Nanobody Design Against a Bacterial Pleckstrin Homology Domain Protein

The target is a bacterial protein containing a Pleckstrin homology domain.

Target sequence: MLLLTLDGEIINLDRMAIIDTASLNVYARQGMGERGIVLGSYDSESRCYDVIANIFDCYRKNEKAYIMPK

Starting nanobody sequence: EVQLVESGGGLVQPGGSLRLSCAASGGTSDTNVMGWFRQAPGKEREFVAAINMDTGSTAYADSVKGRFTISADNSKNTAYLQMNSLKPEDTAVYYCAKFYEGPSIDWGQGTLVTVSS

Folding the sequences together gives this model.
Amino acid sequence: MLLLTLDGEIINLDRMAIIDTASLNVYARQGMGERGIVLGSYDSESRCYDVIANIFDCYRKNEKAYIMPK
Amino acid sequence: EVQLVESGGGLVQPGGSLRLSCAASGGTSDTNVMGWFRQAPGKEREFVAAINMDTGSTAYADSVKGRFTISADNSKNTAYLQMNSLKPEDTAVYYCAKFYEGPSIDWGQGTLVTVSS
Repeated sequence: MLLLTLDGEIINLDRMAIIDTASLNVYARQGMGERGIVLGSYDSESRCYDVIANIFDCYRKNEKAYIMPK
Repeated sequence: EVQLVESGGGLVQPGGSLRLSCAASGGTSDTNVMGWFRQAPGKEREFVAAINMDTGSTAYADSVKGRFTISADNSKNTAYLQMNSLKPEDTAVYYCAKFYEGPSIDWGQGTLVTVSS
């Protein structure tokens, strides 16, 4: 699944192993201990988890692309 | 409602070139990303290329890297796909796509590209 970050970068999630959150940012990482790509930043930890859940649901449904919400 | 006007398909010999165009009009979005998918008979629709028309960021399927180039003209709200070194396996219906927040995509009508001797 392709993903557009809030900074306007197009990435391929099929090459990512981890999506997580820290400090109100949502990250994608290629592996444990690697520097993450910021997918988006949000106003609350609960909003970050909601966005991660939505990305996972879309990936599970075999959606073709995902644009990070503002 | 967005309108996607596609053009540029056709029949070409192996090794030839084609250029596809997709002009977007109508609709509103904070995001300006367009691209192409293709569908060969009996296969699933697969990603080809995409461009963020605001930043110039691009992505390509591995099967087309180095042969296809996506570009944009923001003054015309139009994306272009330059297809070089075409192979018979590139034969498909090519669908323009406009991308929206979350998983939402608007599709063009499709343009047939046939690569055959």

The site spans the target's strand residues Leu2, Leu4 and Gly8 to Asn12, nearby Asp7, helix residues Arg15 and Cys58, and the stretch from Asn62 to Lys70. Numbering is sequential along each chain and follows no antibody scheme. Nothing here is measured: all structures and outcomes are computed predictions.

Each trial makes two swaps in the nanobody and is compared with the best design so far, initially the starting sequence. CDR1, CDR2 and CDR3 are the nanobody's binding loops.

1. Predict the consequence of Ala50Pro and Thr55Lys, both in CDR2, for target engagement. Prediction: Probably stronger engagement. Ala50 only grazes the target's Ile10, whereas proline's nonpolar ring rests against both Leu2 and Ile10. Thr55 hydrogen-bonds to the target's Gly8 backbone; lysine lies against Gly8 and bonds to the Asp7 backbone, bringing positive charge to an acidic patch. The nanobody's Arg45, Phe47 and Ser57 also gain contacts. Either swap could contribute, and both are carried forward.

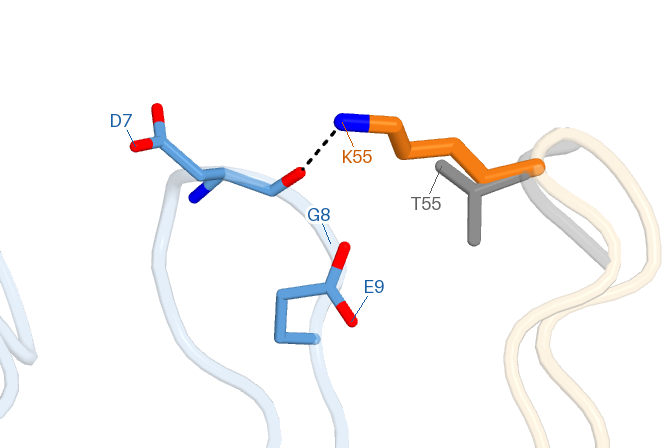
Thr55Lys near Asp7, Gly8 and Glu9, with the old side chain gray, the new one orange and target residues blue. Each close-up shows one of several predicted models, with close polar atoms joined by dashes; only those that persist from model to model count as bonds in the text.

2. Is the variant with Gly102Tyr and Pro103Tyr in CDR3 a stronger binder? Prediction: No, it is expected to be weaker. Gly102 forms a backbone-to-backbone hydrogen bond with the target's Ile67, and Pro103 nestles against Cys58, Glu63 and Tyr66. The variant has no reliable pose, so its contacts are unknown. Two large rings may not fit this close approach.

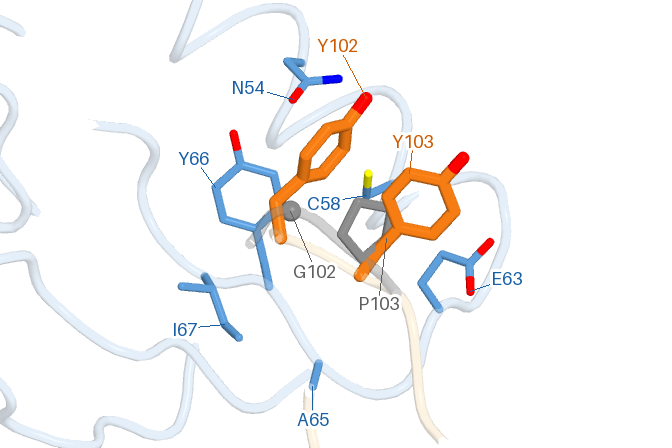
Gly102Tyr and Pro103Tyr near the target's Cys58, Glu63, Tyr66 and Ile67.

3. Say whether Gly102Ile with Pro103Phe helps or hurts binding. Prediction: It hurts modelled binding greatly. Again the variant cannot be placed with confidence. Hydrophobic bulk appears a poor substitute for the Gly102 and Pro103 contacts, perhaps because glycine's flexibility and proline's fixed bend shape the loop.

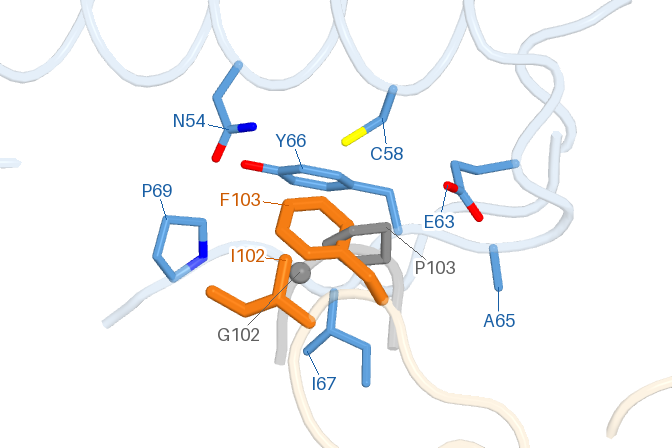
Gly102Ile and Pro103Phe near the target's Cys58, Tyr66 and Ile67.

4. Would Tyr100His and Glu101Tyr in CDR3 change how the nanobody binds? Prediction: Yes, it should bind more weakly. Histidine, like Tyr100, only brushes the target's Ile67. Tyr101 keeps glutamate's contact with the target's Pro69 but loses its hydrogen bond to the Lys70 backbone, a possible cost.

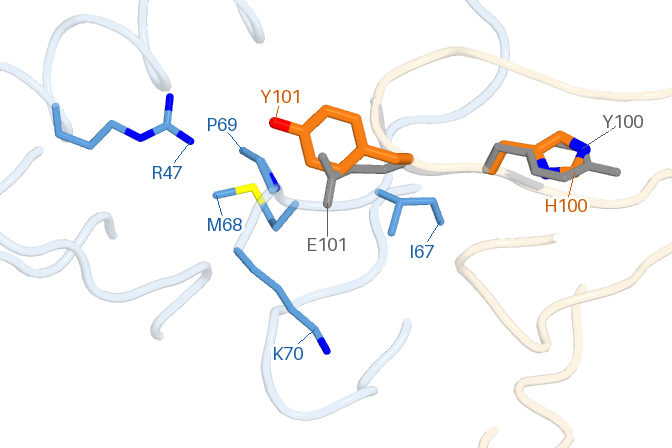
Tyr100His and Glu101Tyr near the target's Ile67, Pro69 and Lys70.

5. Predict the effect of Met53Arg and Ala59Tyr, both in CDR2, on engagement. Prediction: Probably much stronger engagement. Neither residue at 53 makes lasting target contact. Ala59 touches only the target's Ile10, while tyrosine's broad ring covers Ile10, Ile11 and Asn12, making it the likelier contributor, though it is not tested alone. Elsewhere, the nanobody's Asn52 gains contact with Leu4, its Thr31 leaves Ile67, and its Lys65 no longer sits near the like-charged target Arg15. Both swaps join the best design so far.

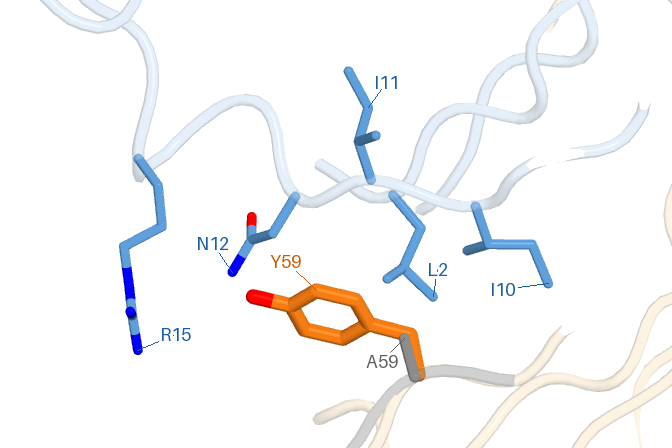
Ala59Tyr near the target's Ile10, Ile11 and Asn12.

6. Is the variant with Ile51Leu and Tyr59Ala in CDR2 a stronger binder? Prediction: No, weaker binding is expected. Position 51 skims the target's Ile10 either way. Alanine at 59 scarcely reaches Ile10 and gives up Ile11 and Asn12, so the lost coverage is the likely cause.

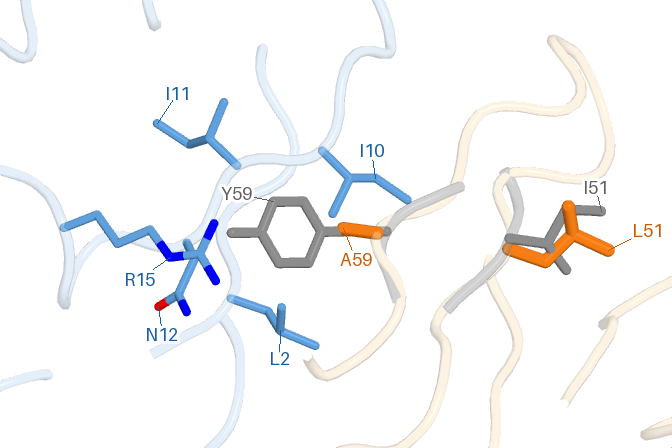
Ile51Leu and Tyr59Ala near the target's Ile10, Ile11 and Asn12.

7. Say whether Thr31Ile in CDR1 with Thr58Ala in CDR2 helps or hurts. Prediction: It hurts computed binding. Ile31 reaches the target's Ile67, which Thr31 does not steadily touch, and position 58 stays marginal beside Ile10. However, the nanobody's Val33 loses Ile67 and its Ser57 loses a hydrogen bond to Glu9. The new hydrophobic contact may simply displace an existing one.

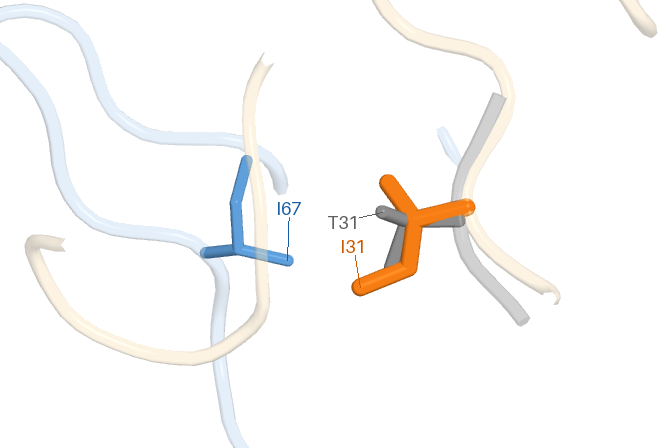
Thr31Ile near the target's Ile67.

8. Would Pro50Ala with Tyr59Ala change the binding? Prediction: Yes, it should be far weaker. Ala50 loses the target's Leu2 and hardly meets Ile10, while Ala59 retains only Ile10. The nanobody's Ser57 also loses its bond to Glu9, and Trp107 its contact with Lys64. Shrinking both side chains probably leaves the hydrophobic strand surface poorly covered.

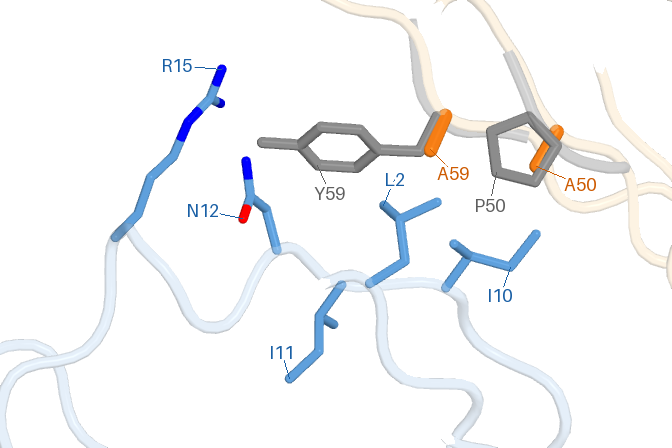
Pro50Ala and Tyr59Ala near the target's Leu2, Ile10, Ile11 and Asn12.

9. Predict how Phe99Ser and Ile105Tyr in CDR3 affect engagement. Prediction: Probably much weaker engagement. Phe99 covers the target's Ala65 and Ile67; serine keeps only Ile67. Tyr105 trades isoleucine's packing against Lys64 for hydrogen bonds to Glu63 and the Lys64 backbone. The nanobody's Lys55 also loses a salt bridge with Asp7. The new polar bonds apparently cannot repay these losses.

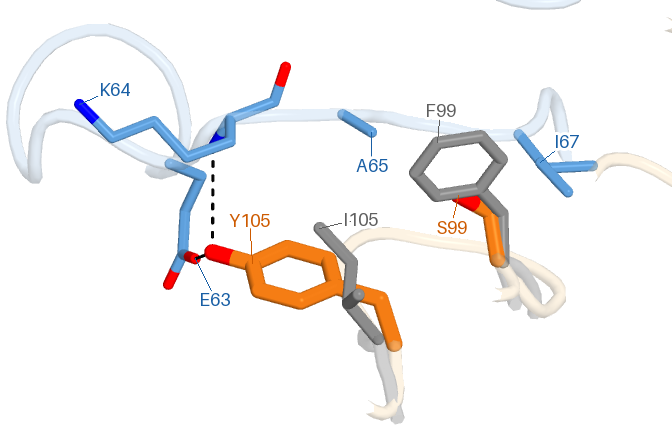
Phe99Ser and Ile105Tyr near the target's Glu63, Lys64, Ala65 and Ile67.

10. Is the variant with Asp30Gly in CDR1 and Asn52Ser in CDR2 a stronger binder? Prediction: No, it is modelled as weaker. Position 30 has no stable contact before or after. Asn52 leans on the target's Leu4 and hydrogen-bonds to the Gly8 backbone, and serine seems too short for either role. New contacts from the nanobody's Thr31 to Ile67 and Lys55 to Asp7 do not compensate.

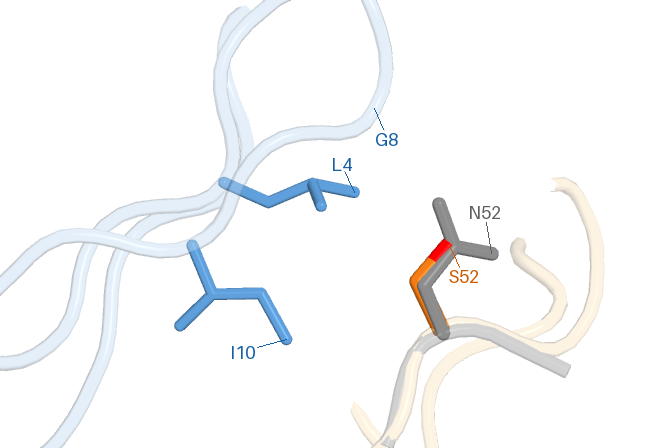
Asn52Ser near the target's Leu4, Gly8 and Ile10.

11. Say whether Phe99Ile with Ile105Leu helps or hurts. Prediction: It hurts expected binding greatly. Ile99 still meets the target's Ala65 and Ile67, while Leu105 shifts from Lys64 to Ala65. These modest changes hardly explain so large a drop, but they suggest that shape matters here as well as hydrophobicity.

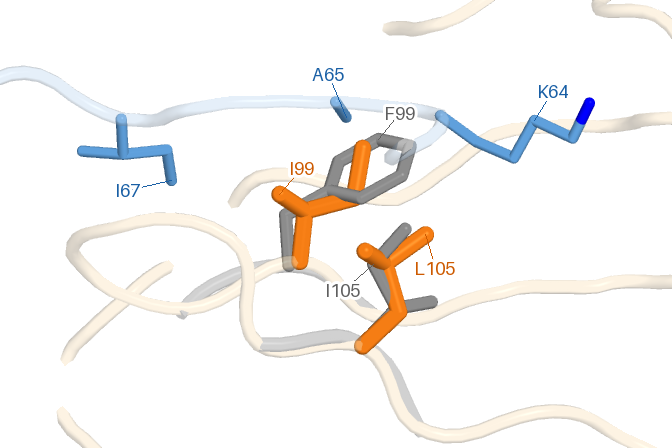
Phe99Ile and Ile105Leu near the target's Lys64, Ala65 and Ile67.

12. Would Pro50Ala with Thr58Ser change the binding? Prediction: Yes, it should be much weaker. Alanine again gives up proline's fit against the target's Leu2 and Ile10, and Ser58 loses threonine's faint touch on Ile10. The nanobody's Ser57, Tyr59 and Ile105 lose contacts with Glu9, Ile11 and Lys64, respectively. Proline may therefore help seat the wider interface.

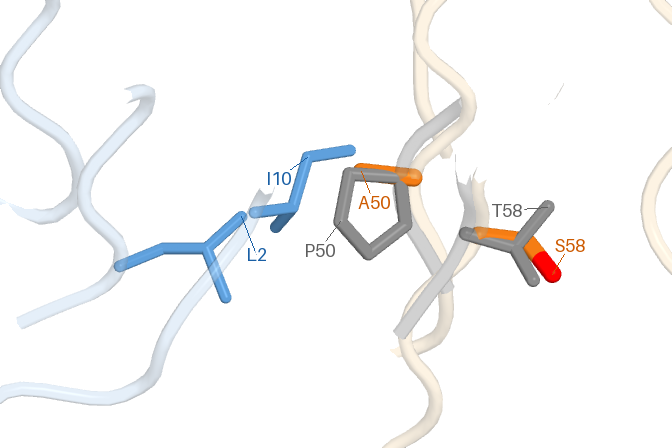
Pro50Ala and Thr58Ser near the target's Leu2 and Ile10.

13. Predict the consequence of Ile51Val and Tyr59Arg for engagement. Prediction: Probably far weaker engagement. No trustworthy pose emerges. Ile51 has little target contact to lose, whereas Tyr59 covers the target's Ile10 to Asn12. Arginine there might suit the nonpolar surface poorly and be repelled by the target's Arg15.

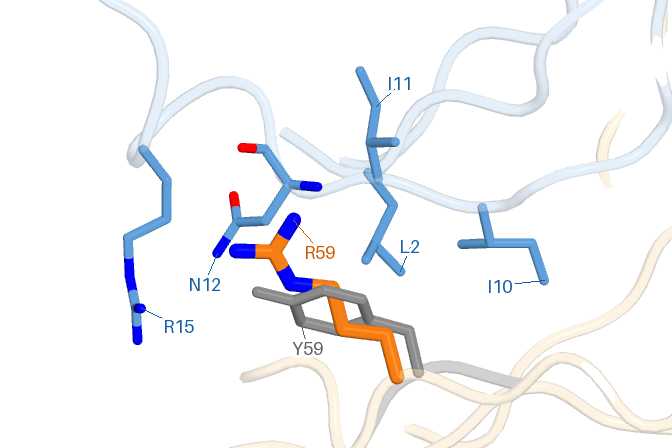
Tyr59Arg, laid onto the earlier design's pose, near the target's Ile10, Asn12 and Arg15.

14. Is the variant with Thr31Ala and Ile105Pro a stronger binder? Prediction: No, it is expected to be much weaker. Position 31 remains without steady contact. Ile105 lies against the target's Lys64, but proline holds no contact. Losing that packing, or constraining the CDR3 backbone, could explain the result.

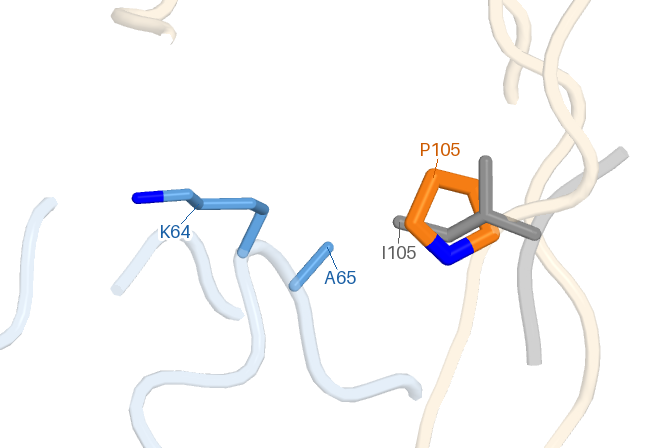
Ile105Pro near the target's Lys64 and Ala65.

15. Say whether Ile51Thr with Tyr59Leu helps or hurts. Prediction: It hurts modelled binding. Leucine reaches the target's Ile10, Ile11 and Asn12 just as tyrosine does, and position 51 still only grazes Ile10. The contacts do not explain the decline, though a polar residue at 51 might support CDR2 less well.

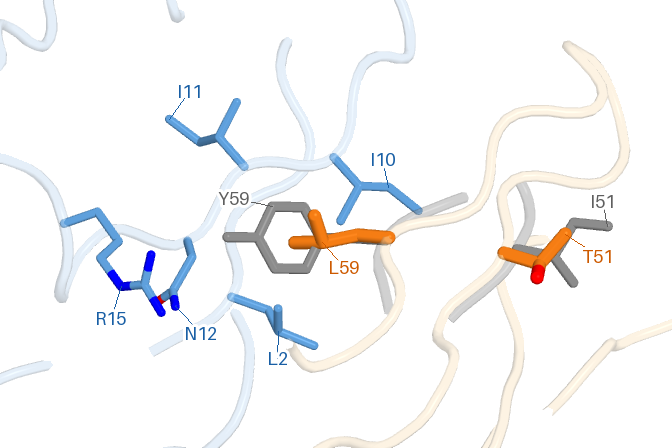
Ile51Thr and Tyr59Leu near the target's Ile10, Ile11 and Asn12.

16. Would Ser57Asp in CDR2 with Tyr59Leu change the binding? Prediction: No, it should bind about as well. Ser57 hydrogen-bonds to the target's Glu9 and Gly8 backbone; aspartate bonds to the Ile10 backbone instead. Leu59 again preserves tyrosine's contacts. Leucine thus looks tolerable, casting suspicion on Ile51Thr in trial 15, although Asp57 could be offsetting a cost. The best design so far is unchanged.

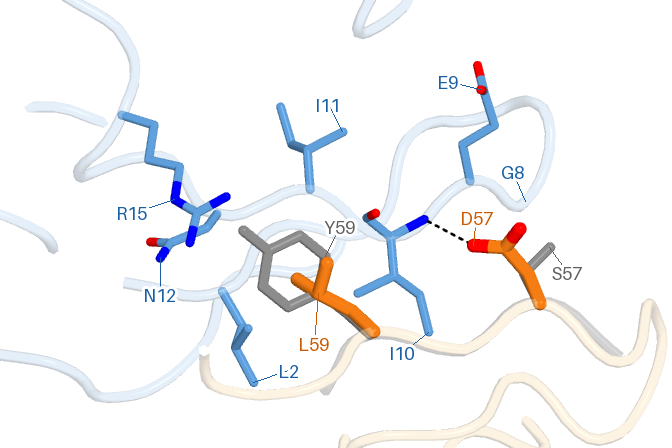
Ser57Asp and Tyr59Leu near the target's Gly8 to Asn12.

17. Predict how Pro50Leu and Tyr100Val affect engagement. Prediction: Probably much weaker engagement. The variant's placement is too uncertain to read contacts from. Leucine may crowd the space where Pro50 meets the target's Leu2 and Ile10, or Tyr100 may support CDR3 despite scarcely touching Ile67.

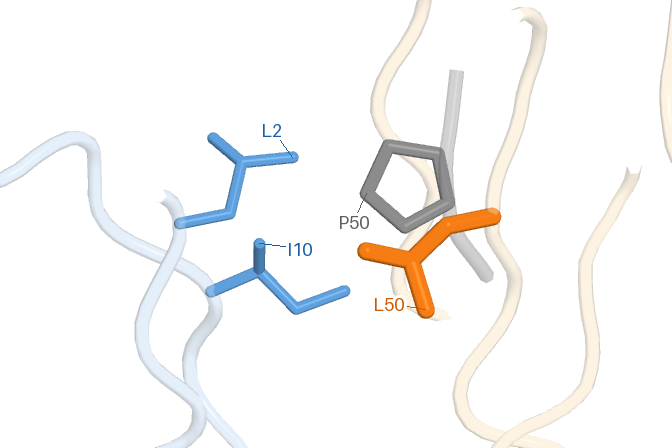
Pro50Leu near the target's Leu2 and Ile10.

18. Is the variant with Lys55Thr and Tyr59Ala a stronger binder? Prediction: No, it is computed to be far weaker. In the best design so far, Lys55 forms salt bridges with the target's Asp7 and Glu9; neutral threonine contacts only Gly8. Ala59 again uncovers Ile11 and Asn12. The nanobody's Ser57 moves its backbone-directed bond from Gly8 to Ile10, and Thr31 regains Ile67. The drop exceeds that of trial 6, suggesting that the charge pairing matters.

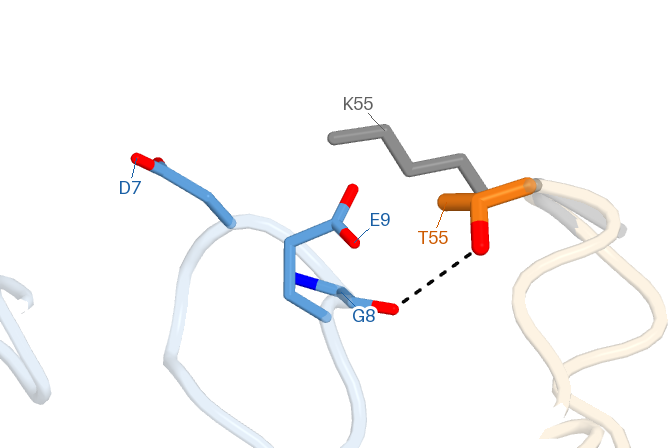
Lys55Thr near the target's Asp7, Gly8 and Glu9.

19. Say whether Glu101Gly with Gly102Asp helps or hurts. Prediction: It hurts expected binding greatly. Gly101 loses glutamate's contact with the target's Pro69, and Asp102 loses the backbone bond to Ile67. The nanobody's Val33 and Phe99 also leave Ile67, and Asn52 leaves Leu4, despite new contacts from Thr31 and Ser57. A side chain at 102 may prevent the two backbones from pairing.

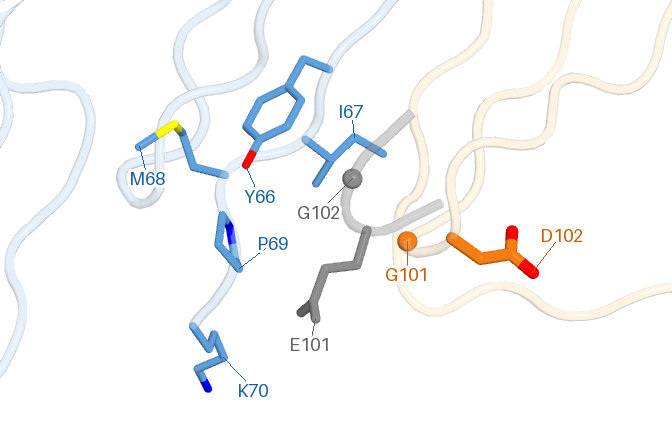
Glu101Gly and Gly102Asp near the target's Ile67 and Pro69.

The best design overall comes from trial 5 and carries Ala50Pro, Met53Arg, Thr55Lys and Ala59Tyr. It is predicted to bind far better than the start, with moderate confidence in the modelled interface.

Final nanobody sequence: EVQLVESGGGLVQPGGSLRLSCAASGGTSDTNVMGWFRQAPGKEREFVAPINRDKGSTYYADSVKGRFTISADNSKNTAYLQMNSLKPEDTAVYYCAKFYEGPSIDWGQGTLVTVSS

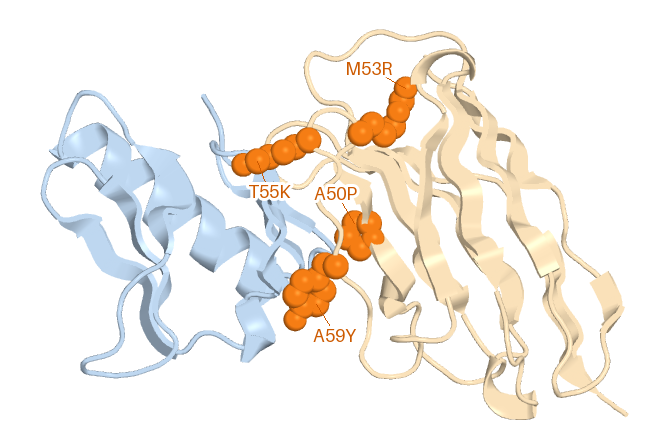
The final complex, with the target pale blue, the nanobody pale orange and side chains that differ from the start as orange spheres.

What does this target want? Since swaps come in pairs, individual roles remain inferences. In CDR2, the predictions favor compact Pro50 against the target's Leu2 and Ile10, and a large uncharged residue at 59, tyrosine or possibly leucine, across Ile10 to Asn12. They favor positive Lys55 beside the target's Asp7 and Glu9, with hydrogen-bonding side chains at 52 and 57.

In CDR3, they favor keeping aromatic Phe99 over the target's Ala65 and Ile67, Glu101 beside Pro69, Gly102 paired with the Ile67 backbone, Pro103 against Cys58, Glu63 and Tyr66, and branched Ile105 against Lys64. The framework adds aromatic contacts from Phe37, Phe47 and Trp107, and salt bridges from Glu44 to the target's Lys64 and Asp62 to its Arg15.

The predictions discourage bulk at 102 and 103, alanine or leucine at 50, alanine or arginine at 59, and replacing Phe99 or Ile105, even with other hydrophobic residues.